# Side-chain swaps in an antibody Fv against the toxin ParE1/3/4

The binder covers a largely helical face of the Mesorhizobium toxin ParE1/3/4, together with an adjoining strand. A hydrophobic patch lies on this face beside a stretch rich in charged side chains.

Target sequence: MAYKVTYRPLAVGDLDRIYDFIALDSAERAFSYVSRIRDHCDKLSEMPERGVPRDDLAPGVRTLSFERRVLIAYRVDHNAVRIVRVFYAGQDFPSEWVES

Starting design, heavy and light variable domains: VH: EVQLQQSGPELVQPGASVKISCKTSGYDFTDLIFHWVKQSHGKSLEWIGGIITLLNLASYKQSFKDKATLTVDKSSSTAYMELNSLTSEDSAVYYCATDGFKYWGQGTLVTVSA VL: DILLTQSPAILSVSPGERVSFSCRASQSVGSYLHWFQQRINGSPRLLIEYASTLKSGIPSRFSGSGSGTDFTLTINSVESEDIADYYCQQNKYPPFTFGSGTKLEIK

The two are predicted to dock like this:
Amino acid sequence: MAYKVTYRPLAVGDLDRIYDFIALDSAERAFSYVSRIRDHCDKLSEMPERGVPRDDLAPGVRTLSFERRVLIAYRVDHNAVRIVRVFYAGQDFPSEWVES
Amino acid sequence: EVQLQQSGPELVQPGASVKISCKTSGYDFTDLIFHWVKQSHGKSLEWIGGIITLLNLASYKQSFKDKATLTVDKSSSTAYMELNSLTSEDSAVYYCATDGFKYWGQGTLVTVSA
Amino acid sequence: DILLTQSPAILSVSPGERVSFSCRASQSVGSYLHWFQQRINGSPRLLIEYASTLKSGIPSRFSGSGSGTDFTLTINSVESEDIADYYCQQNKYPPFTFGSGTKLEIK
């Protein structure tokens, strides 16, 4: 059974910020990098519980790393994976968990 | 399962433009990243560019920046590629692909007559 | 641009033989190297992603190996339905590039 992978508004904004940060150096590299982040998230459709449980951040949240620089936070619902945040190591992290 | 249906073959004159469509079904269109690929007769596959629907951001291979324009129309779940100022060297089969190249359209043959 | 060099251009083998396809990258792409099959008049079909991960629905006779610059696609025992062109592709660095392809023929 394949789960549908969706992106919450804050995760969309996070991806946009990652793109803009890398695009300061190269728009082409930003596209490639964000594309690979999306590809990595999409694999959760077949392995939704691959990430590490992080109930300390919020109930039901899991995290998955990408290339040691990106932390993907998501939840698993019935037949769906919801990407709630995407954190990039070179960016300031919020002091408290916030999701939309 | 994502399915991609491309528009039919085009026979056009040099200097004309063509707009190829790639209609999706089976998944949420806004979550898709579309890639466009050229295959000239007897030659390998060449990436033209891609568009991240979620962010409305396109990127192009340098040689295609003045040739191709990628757009998406969320209301019709369709990605588009427009090719301008066509020459015989643009005669090829053009593919759309999505989900990290897992799903491909059937291809659109473009023939530019002399 | 990352050049992907596939060799040989043509492989001609008998049914049941083991065959290997070579792809060499002009610089390291890590594991971001993928393999596609394209039958005559068909669209490309993803076989192997990330060098060695077999896509769901692809026969187990296909396998991939390698990292960095040298990659191999292997068909353990070739079947007649495997007649096709085979391409490698990298998506680590823009622009994304495909190899020149290897044509598989069955004697």
């Amino acid at each position: 059974m394949a789960y549908k992978v969706t992106y919450r508004p804050l995760a969309v904004g996070d991806l946009d910020r990652i793109y803009d940060f890398i695009a300061l150096d190269s728009a082409e590299r930003a596209f490639s990098y964000v594309s690979r982040i999306r590809d990595h998230c999409d694999k959760l459709s077949e392995m939704p519980e691959r990430g590490v449980p992080r109930d300390d951040l919020a109930p039901g949240v899991r995290t998955l790393s990408f290339e040691r620089r990106v932390l993907i936070a998501y939840r698993v619902d019935h037949n769906a994976v919801r990407i709630v945040r995407v954190f990039y190591a070179g960016q300031d992290f919020p002091s408290e968990w916030v999701e939309s | 399962e994502v399915q991609l249906q491309q528009s039919g073959p085009e026979l056009v004159q040099p200097g004309a433009s063509v707009k190829i469509s790639c209609k999706t079904s089976g998944y949420d269109f806004t979550d898709l990243i579309f890639h466009w690929v050229k295959q000239s007769h007897g030659k390998s596959l060449e990436w033209i560019g891609g568009i991240i629907t979620l962010l409305n951001l396109a990127s192009y291979k340098q040689s295609f920046k003045d040739k191709a324009t990628l757009t998406v129309d969320k209301s019709s779940s369709t990605a588009y590629m427009e090719l301008n100022s066509l020459t015989s060297e643009d005669s090829a089969v053009y593919y759309c692909a999505t989900d990290g190249f897992k799903y491909w359209g059937q291809g659109t043959l473009v023939t530019v007559s002399a | 641009d990352i050049l992907l060099t596939q060799s040989p251009a043509i492989l001609s083998v008998s049914p049941g033989e083991r065959v290997s396809f070579s792809c060499r990258a002009s610089q390291s792409v890590g594991s971001y190297l993928h393999w596609f099959q394209q039958r005559i008049n068909g669209s490309p079909r993803l076989l192997i992603e990330y060098a060695s991960t077999l896509k769901s629905g692809i026969p187990s006779r296909f396998s991939g190996s390698g990292s960095g610059t040298d990659f191999t696609l292997t068909i353990n025992s070739v079947e007649s339905e495997d007649i096709a062109d085979y391409y490698c592709q990298q998506n680590k660095y823009p622009p994304f590039t495909f190899g020149s392809g290897t044509k598989l023929e069955i004697k």

Residues are numbered sequentially along each chain, not by an antibody convention. All structures and binding outcomes here are computed predictions, with no experimental measurement behind them.

At the start, heavy CDR2 lies over target Tyr7, Val12, Leu15, Tyr19, Phe31 and Val34. Heavy CDR1 meets target Lys4, Ser35 and Arg38, while the light chain runs along the helix from target Glu28 to Lys43 and reaches Glu67. Each trial makes one swap in the best design so far, called the template, and is compared with it.

## Contacts along the target helix

Trial 1 makes light p.Lys92Tyr in CDR3, where the lysine's backbone hydrogen-bonds to target Ser32 and Arg36. Given this swap, the model expects improved binding, and the variant becomes the template. The backbone bonds persist. Elsewhere, heavy Asp99 and Lys102 form salt bridges with target Arg38 and Asp42, respectively, and the heavy Gly100 backbone bonds to target Asp39. Removing a positive charge near target Arg36 may let the Fv settle more favorably.

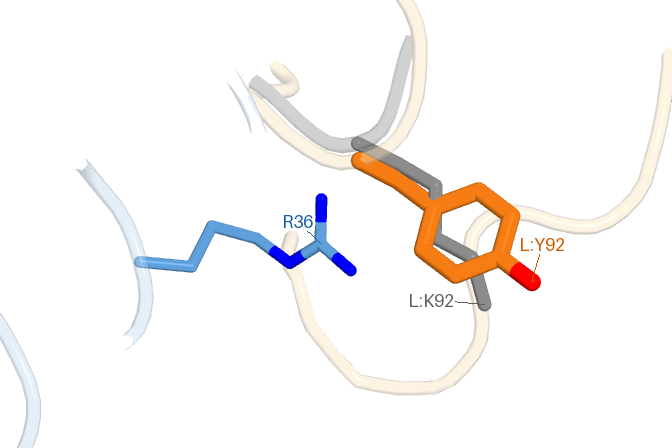
Light p.Lys92Tyr beside target Arg36, with the old side chain gray, the new one orange and target residues blue, as in all close-ups. These views use one predicted model apiece and draw its polar contacts as dashes; the text counts only contacts that most of the models share.

Trial 2 makes heavy p.Gly50Tyr at a CDR2 position that only grazes target Phe31. Evaluation of the swap predicts much poorer binding, and the template is retained. The variant has no reliable docked arrangement. Glycine probably leaves room for the target's ring, and a tyrosine would compete for that space.

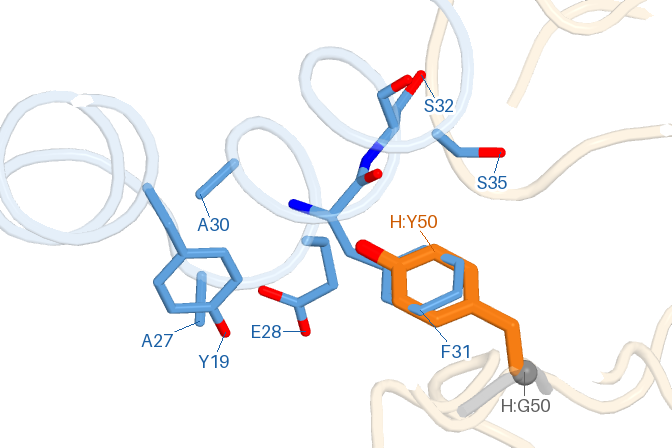
Heavy p.Gly50Tyr laid onto the earlier design's pose, with target Tyr19, Glu28, Phe31, Ser32 and Ser35.

Trial 3 makes heavy p.His35Gln in CDR1, replacing a ring that rests against target Phe31. Compared with the template, the variant shows a large predicted loss of affinity and is dropped. Its position on the target becomes uncertain. Glutamine remains polar but lacks the flat, rigid ring that may help shape the space around target Phe31.

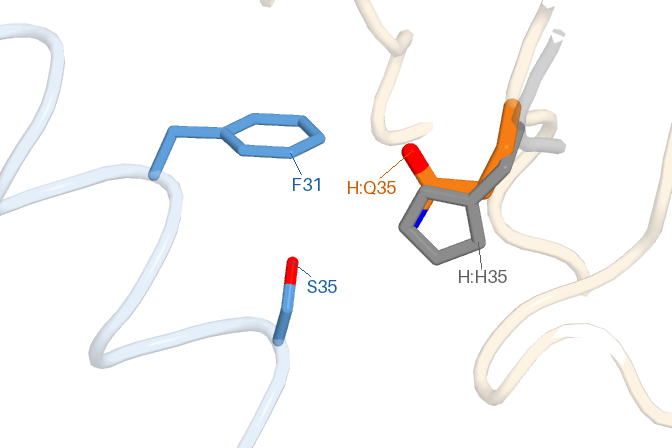
Heavy p.His35Gln with target Phe31 and Ser35.

Trial 4 makes light p.Tyr50Phe in CDR2, where the tyrosine lies against target Lys43. The swap yields a far looser binder in the model and is not kept. No convincing complex emerges, although only a hydroxyl is removed. That group may suit the polar surroundings, but the tyrosine's packing contact alone does not explain so large an effect.

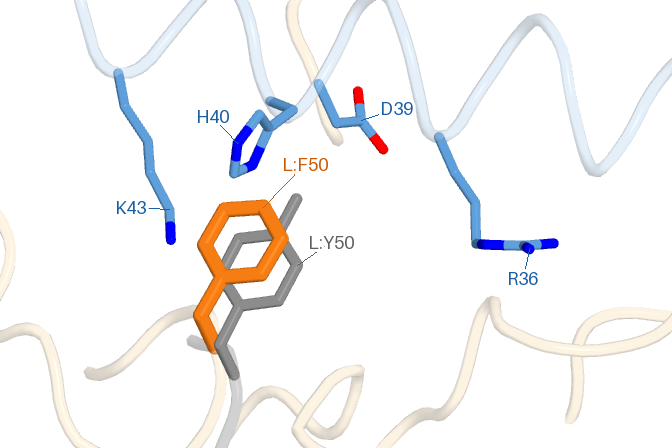
Light p.Tyr50Phe with target Arg36, Asp39, His40 and Lys43.

Trial 5 makes heavy p.Ile52Asn in CDR2, where isoleucine contacts target Phe31 and Val34. With asparagine, the Fv is expected to bind far less avidly, so isoleucine stays. The model cannot place this variant with confidence. A polar amide is probably a poor substitute for a branched hydrocarbon against these nonpolar side chains.

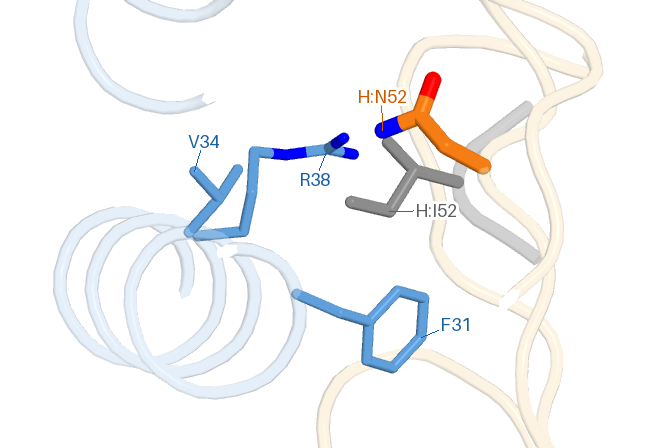
Heavy p.Ile52Asn laid onto the earlier design's pose, with target Phe31, Val34 and Arg38.

## Heavy CDR2 and light CDR3

Trial 6 makes heavy p.Ala58Lys at a CDR2 position in marginal contact with target Phe31. Predicted affinity stands above that of the template, and the swap is carried forward. Lysine is just as peripheral as alanine. Heavy His35 and Trp47 lose their packing on target Phe31, and heavy Leu55 loses contact with target Asp16. These changes do not account for the gain.

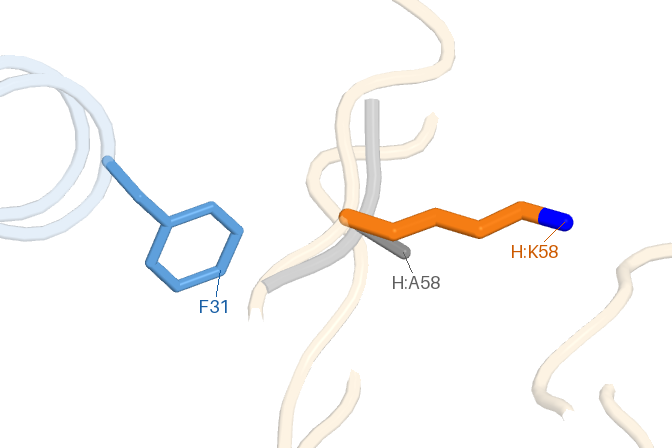
Heavy p.Ala58Lys near target Phe31.

Trial 7 makes heavy p.Leu57Pro in CDR2, where leucine leans on target Tyr19. Given proline here, the model expects greatly diminished binding, and the template stands. Proline still reaches that tyrosine, but light Tyr32 no longer packs against target Glu67, nor light Pro94 against target Arg29. Proline restricts the backbone and removes its amide hydrogen, which may distort the loop and shift the whole Fv.

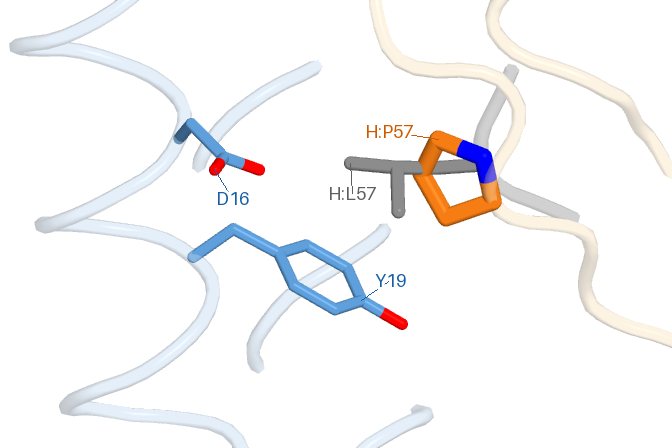
Heavy p.Leu57Pro with target Asp16 and Tyr19.

Trial 8 makes light p.Tyr92Leu. In the current template, this tyrosine lies against target Arg36 and bonds through its backbone to target Ser32 and Arg36. The calculation suggests essentially unchanged binding, and tyrosine is retained. Leucine preserves the backbone bonds but not the packing, while light Tyr93 and Pro94 lose contact with target Arg29 and Ser32, respectively. The ring thus appears dispensable, consistent with the earlier gain coming from removal of the lysine.

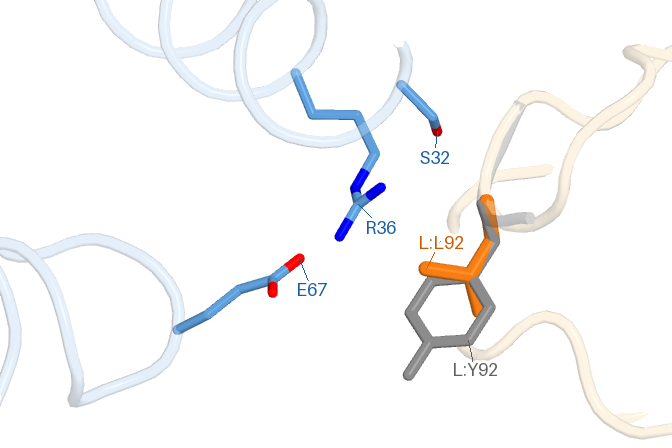
Light p.Tyr92Leu with target Ser32, Arg36 and Glu67.

Trial 9 makes heavy p.Gly50Leu, again at the glycine that skims target Phe31. Relative to the template, the variant shows a severe loss of computed affinity and is discarded. It finds no dependable binding orientation. Leucine is smaller than tyrosine and chemically suited to a phenyl ring, so lack of room is the likelier problem.

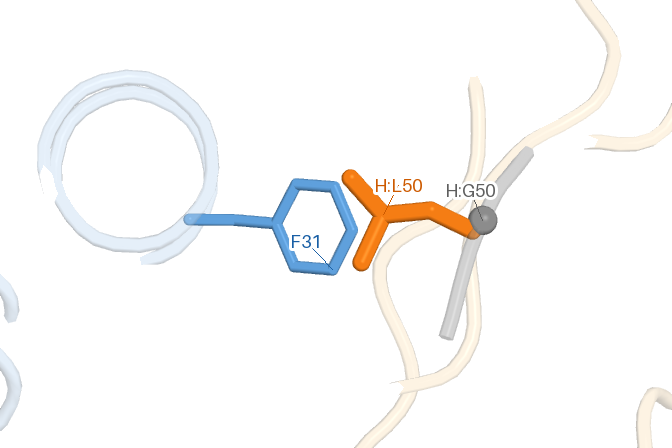
Heavy p.Gly50Leu near target Phe31.

## The rim and the surroundings of target Phe31

Trial 10 makes heavy p.Asp28Glu in CDR1, where aspartate scarcely reaches target Lys4. The swap yields a binder predicted to be about equivalent to the template and is not adopted. The longer side chain lies against the lysine and forms a salt bridge with it. An ion pair at the rim probably gains little over leaving both charges in water.

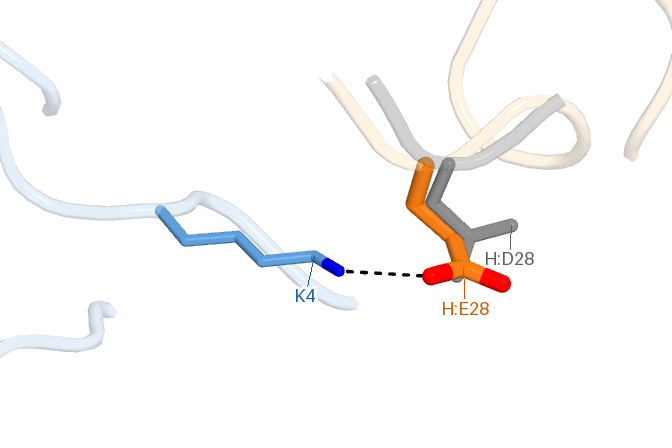
Heavy p.Asp28Glu with target Lys4.

Trial 11 makes light p.Pro94Ala in CDR3, where proline contacts target Glu28, Arg29 and Ser32. With alanine, the Fv is predicted to bind more avidly, and this variant becomes the template. Alanine keeps the contact with target Glu28 and makes a backbone hydrogen bond to target Ser32, while light Phe96 gains packing on target Phe31. Unlike proline, alanine has a backbone amide hydrogen to donate, which may explain the new bond and the gain.

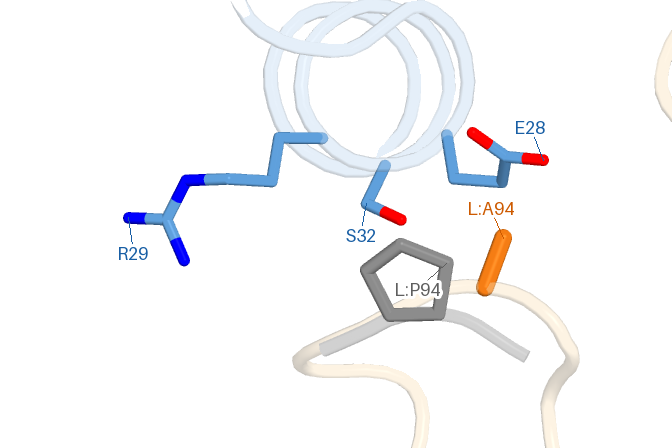
Light p.Pro94Ala with target Glu28, Arg29 and Ser32.

Trial 12 makes heavy p.Gly50Pro at the glycine bordering target Phe31. Modelled affinity falls far below that of the template, and glycine remains. No well-defined complex is obtained. Proline adds both bulk and backbone constraint, and its result alongside those of tyrosine and leucine suggests that this position has little room for a side chain.

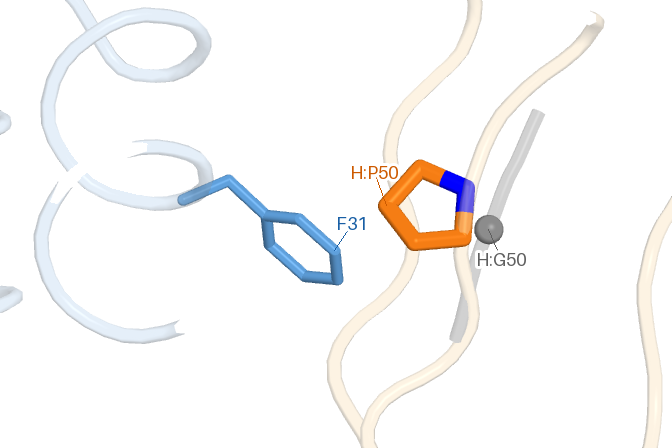
Heavy p.Gly50Pro near target Phe31.

Trial 13 makes heavy p.Ile52Met, replacing the isoleucine set against target Phe31 and Val34. Given methionine, the model expects diminished binding, so the template is kept. Methionine holds both contacts and adds target Ser35, and heavy Asp28 now meets target Lys4, but light Phe96 loses target Phe31. The decline is milder than with asparagine, suggesting that the site needs hydrophobicity and also prefers isoleucine's compact, branched shape.

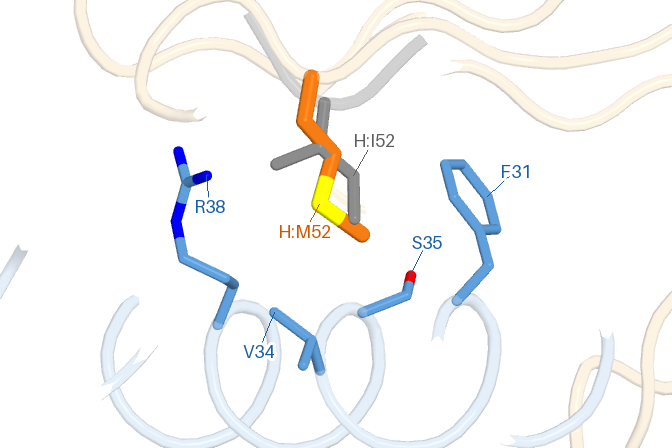
Heavy p.Ile52Met with target Phe31, Val34, Ser35 and Arg38.

## Heavy-chain loops and light CDR2

Trial 14 makes heavy p.Asp31Arg in CDR1, where the backbone hydrogen-bonds to target Arg38. The prediction indicates roughly unchanged binding, and the swap is left out. Arginine keeps that bond, rests on target Val5 and forms a salt bridge with target Asp42. Tolerance of a charge reversal suggests that the backbone supplies the useful interaction here.

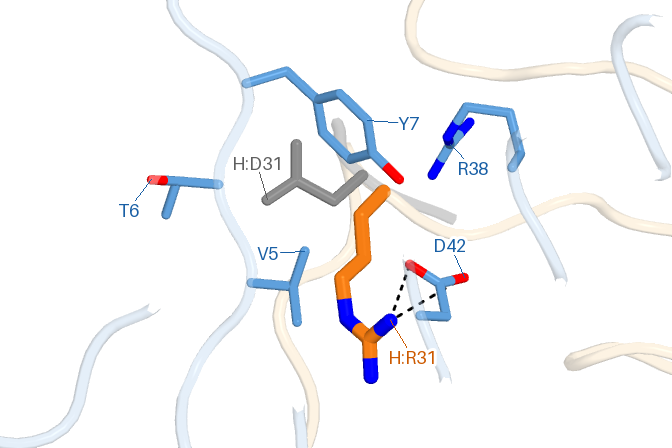
Heavy p.Asp31Arg with target Val5, Arg38 and Asp42.

Trial 15 makes heavy p.Leu57Val, revisiting the leucine against target Tyr19. Compared with the template, the variant shows a predicted gain in affinity and takes its place. Valine touches the same tyrosine, so the contacts offer no clear explanation. A shorter branched side chain may fit more comfortably while keeping the ordinary backbone that proline alters.

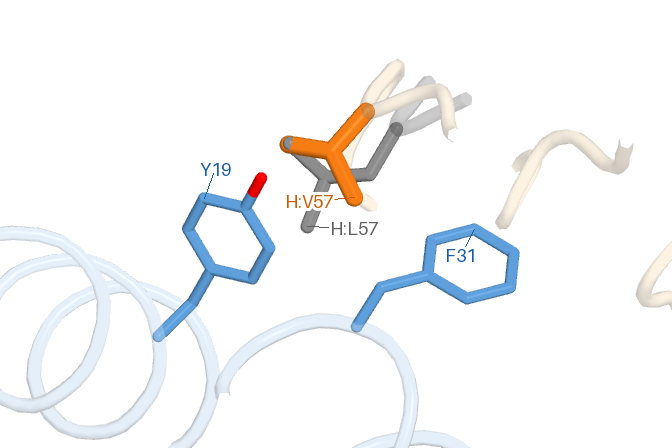
Heavy p.Leu57Val with target Tyr19 and Phe31.

Trial 16 makes heavy p.Leu55Glu in CDR2, where leucine sits against target Leu15 and Asp16. The swap yields a much looser predicted binder and is rejected. Glutamate forms a salt bridge with target Arg38, which heavy Ile52 now also touches, but it loses target Leu15 and brings its negative charge close to target Asp16. Repulsion and lost hydrophobic packing probably outweigh the new ion pair.

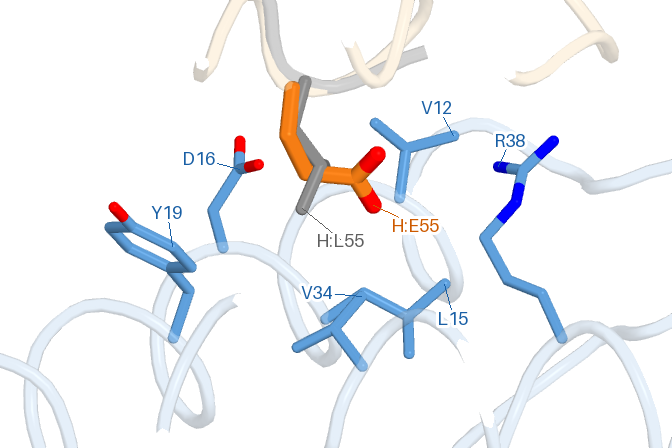
Heavy p.Leu55Glu with target Leu15, Asp16 and Arg38.

Trial 17 makes light p.Lys55Val at a CDR2 position with no persistent target contact. With valine, the Fv is expected to bind much as before, and the template is unchanged. Valine likewise makes no lasting contact, though heavy Lys102 gains a salt bridge with target Glu46. The position probably lies too far from the target to matter much.

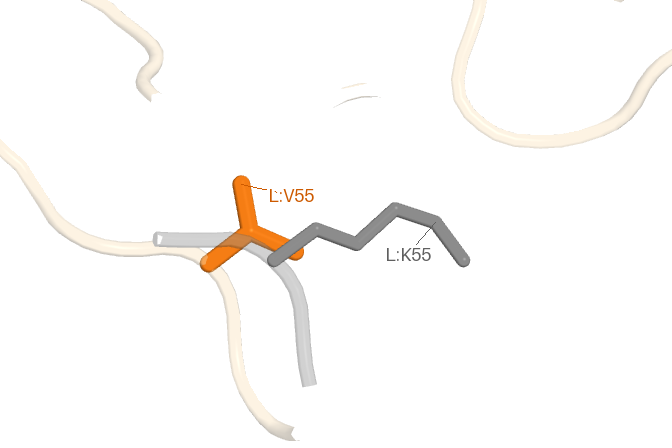
Light p.Lys55Val, with no target residue close enough to be drawn.

## The assembled interface

The best design is the variant from trial 15, carrying heavy p.Leu57Val/p.Ala58Lys and light p.Lys92Tyr/p.Pro94Ala. It is predicted to bind far better than the starting design, and its interface is modelled with confidence.

Final design: VH: EVQLQQSGPELVQPGASVKISCKTSGYDFTDLIFHWVKQSHGKSLEWIGGIITLLNVKSYKQSFKDKATLTVDKSSSTAYMELNSLTSEDSAVYYCATDGFKYWGQGTLVTVSA VL: DILLTQSPAILSVSPGERVSFSCRASQSVGSYLHWFQQRINGSPRLLIEYASTLKSGIPSRFSGSGSGTDFTLTINSVESEDIADYYCQQNYYAPFTFGSGTKLEIK

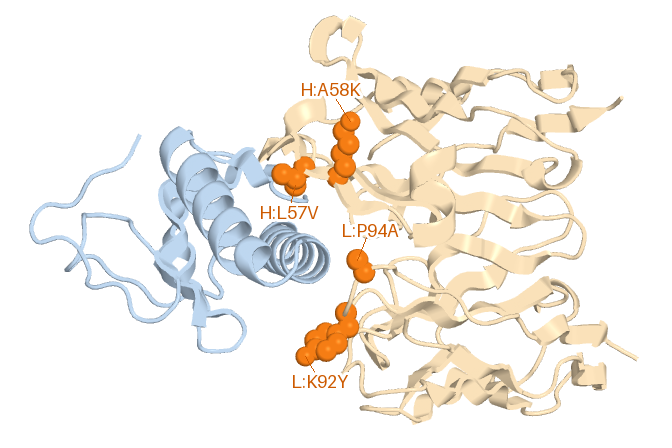
The whole final complex, with the target pale blue, the binder pale orange and side chains that differ from the start as orange spheres.

## What the target wants from a binder

On the hydrophobic patch, the predictions favor closely fitted nonpolar side chains. Heavy Ile52 covers target Phe31 and Val34, heavy Leu55 meets target Leu15, and heavy Val57 meets target Tyr19. Heavy Leu54, against target Tyr7 and Val12, and light Phe96, against target Phe31, complete this packing but were not varied. The predictions also favor glycine at heavy 50, histidine at heavy 35 and, for unclear reasons, lysine at heavy 58.

Along the polar stretch, they favor backbone hydrogen bonds, from heavy 31 to target Arg38, light 92 to target Arg36 and light 94 to target Ser32. Light 92 does better with uncharged tyrosine or leucine than with lysine, and light 94 with alanine than with proline. Light Tyr50 should keep its hydroxyl near target Lys43. Light Tyr32 and Asn91 supply further hydrogen bonds, to target Glu67 and Asp39, respectively.

The predictions argue against bulk at heavy 50, a polar or long flexible side chain at heavy 52, proline at heavy 57 and a negative charge at heavy 55. Extra salt bridges at the rim bring no clear predicted benefit, so the fit around target Phe31 and its hydrophobic neighbors deserves priority.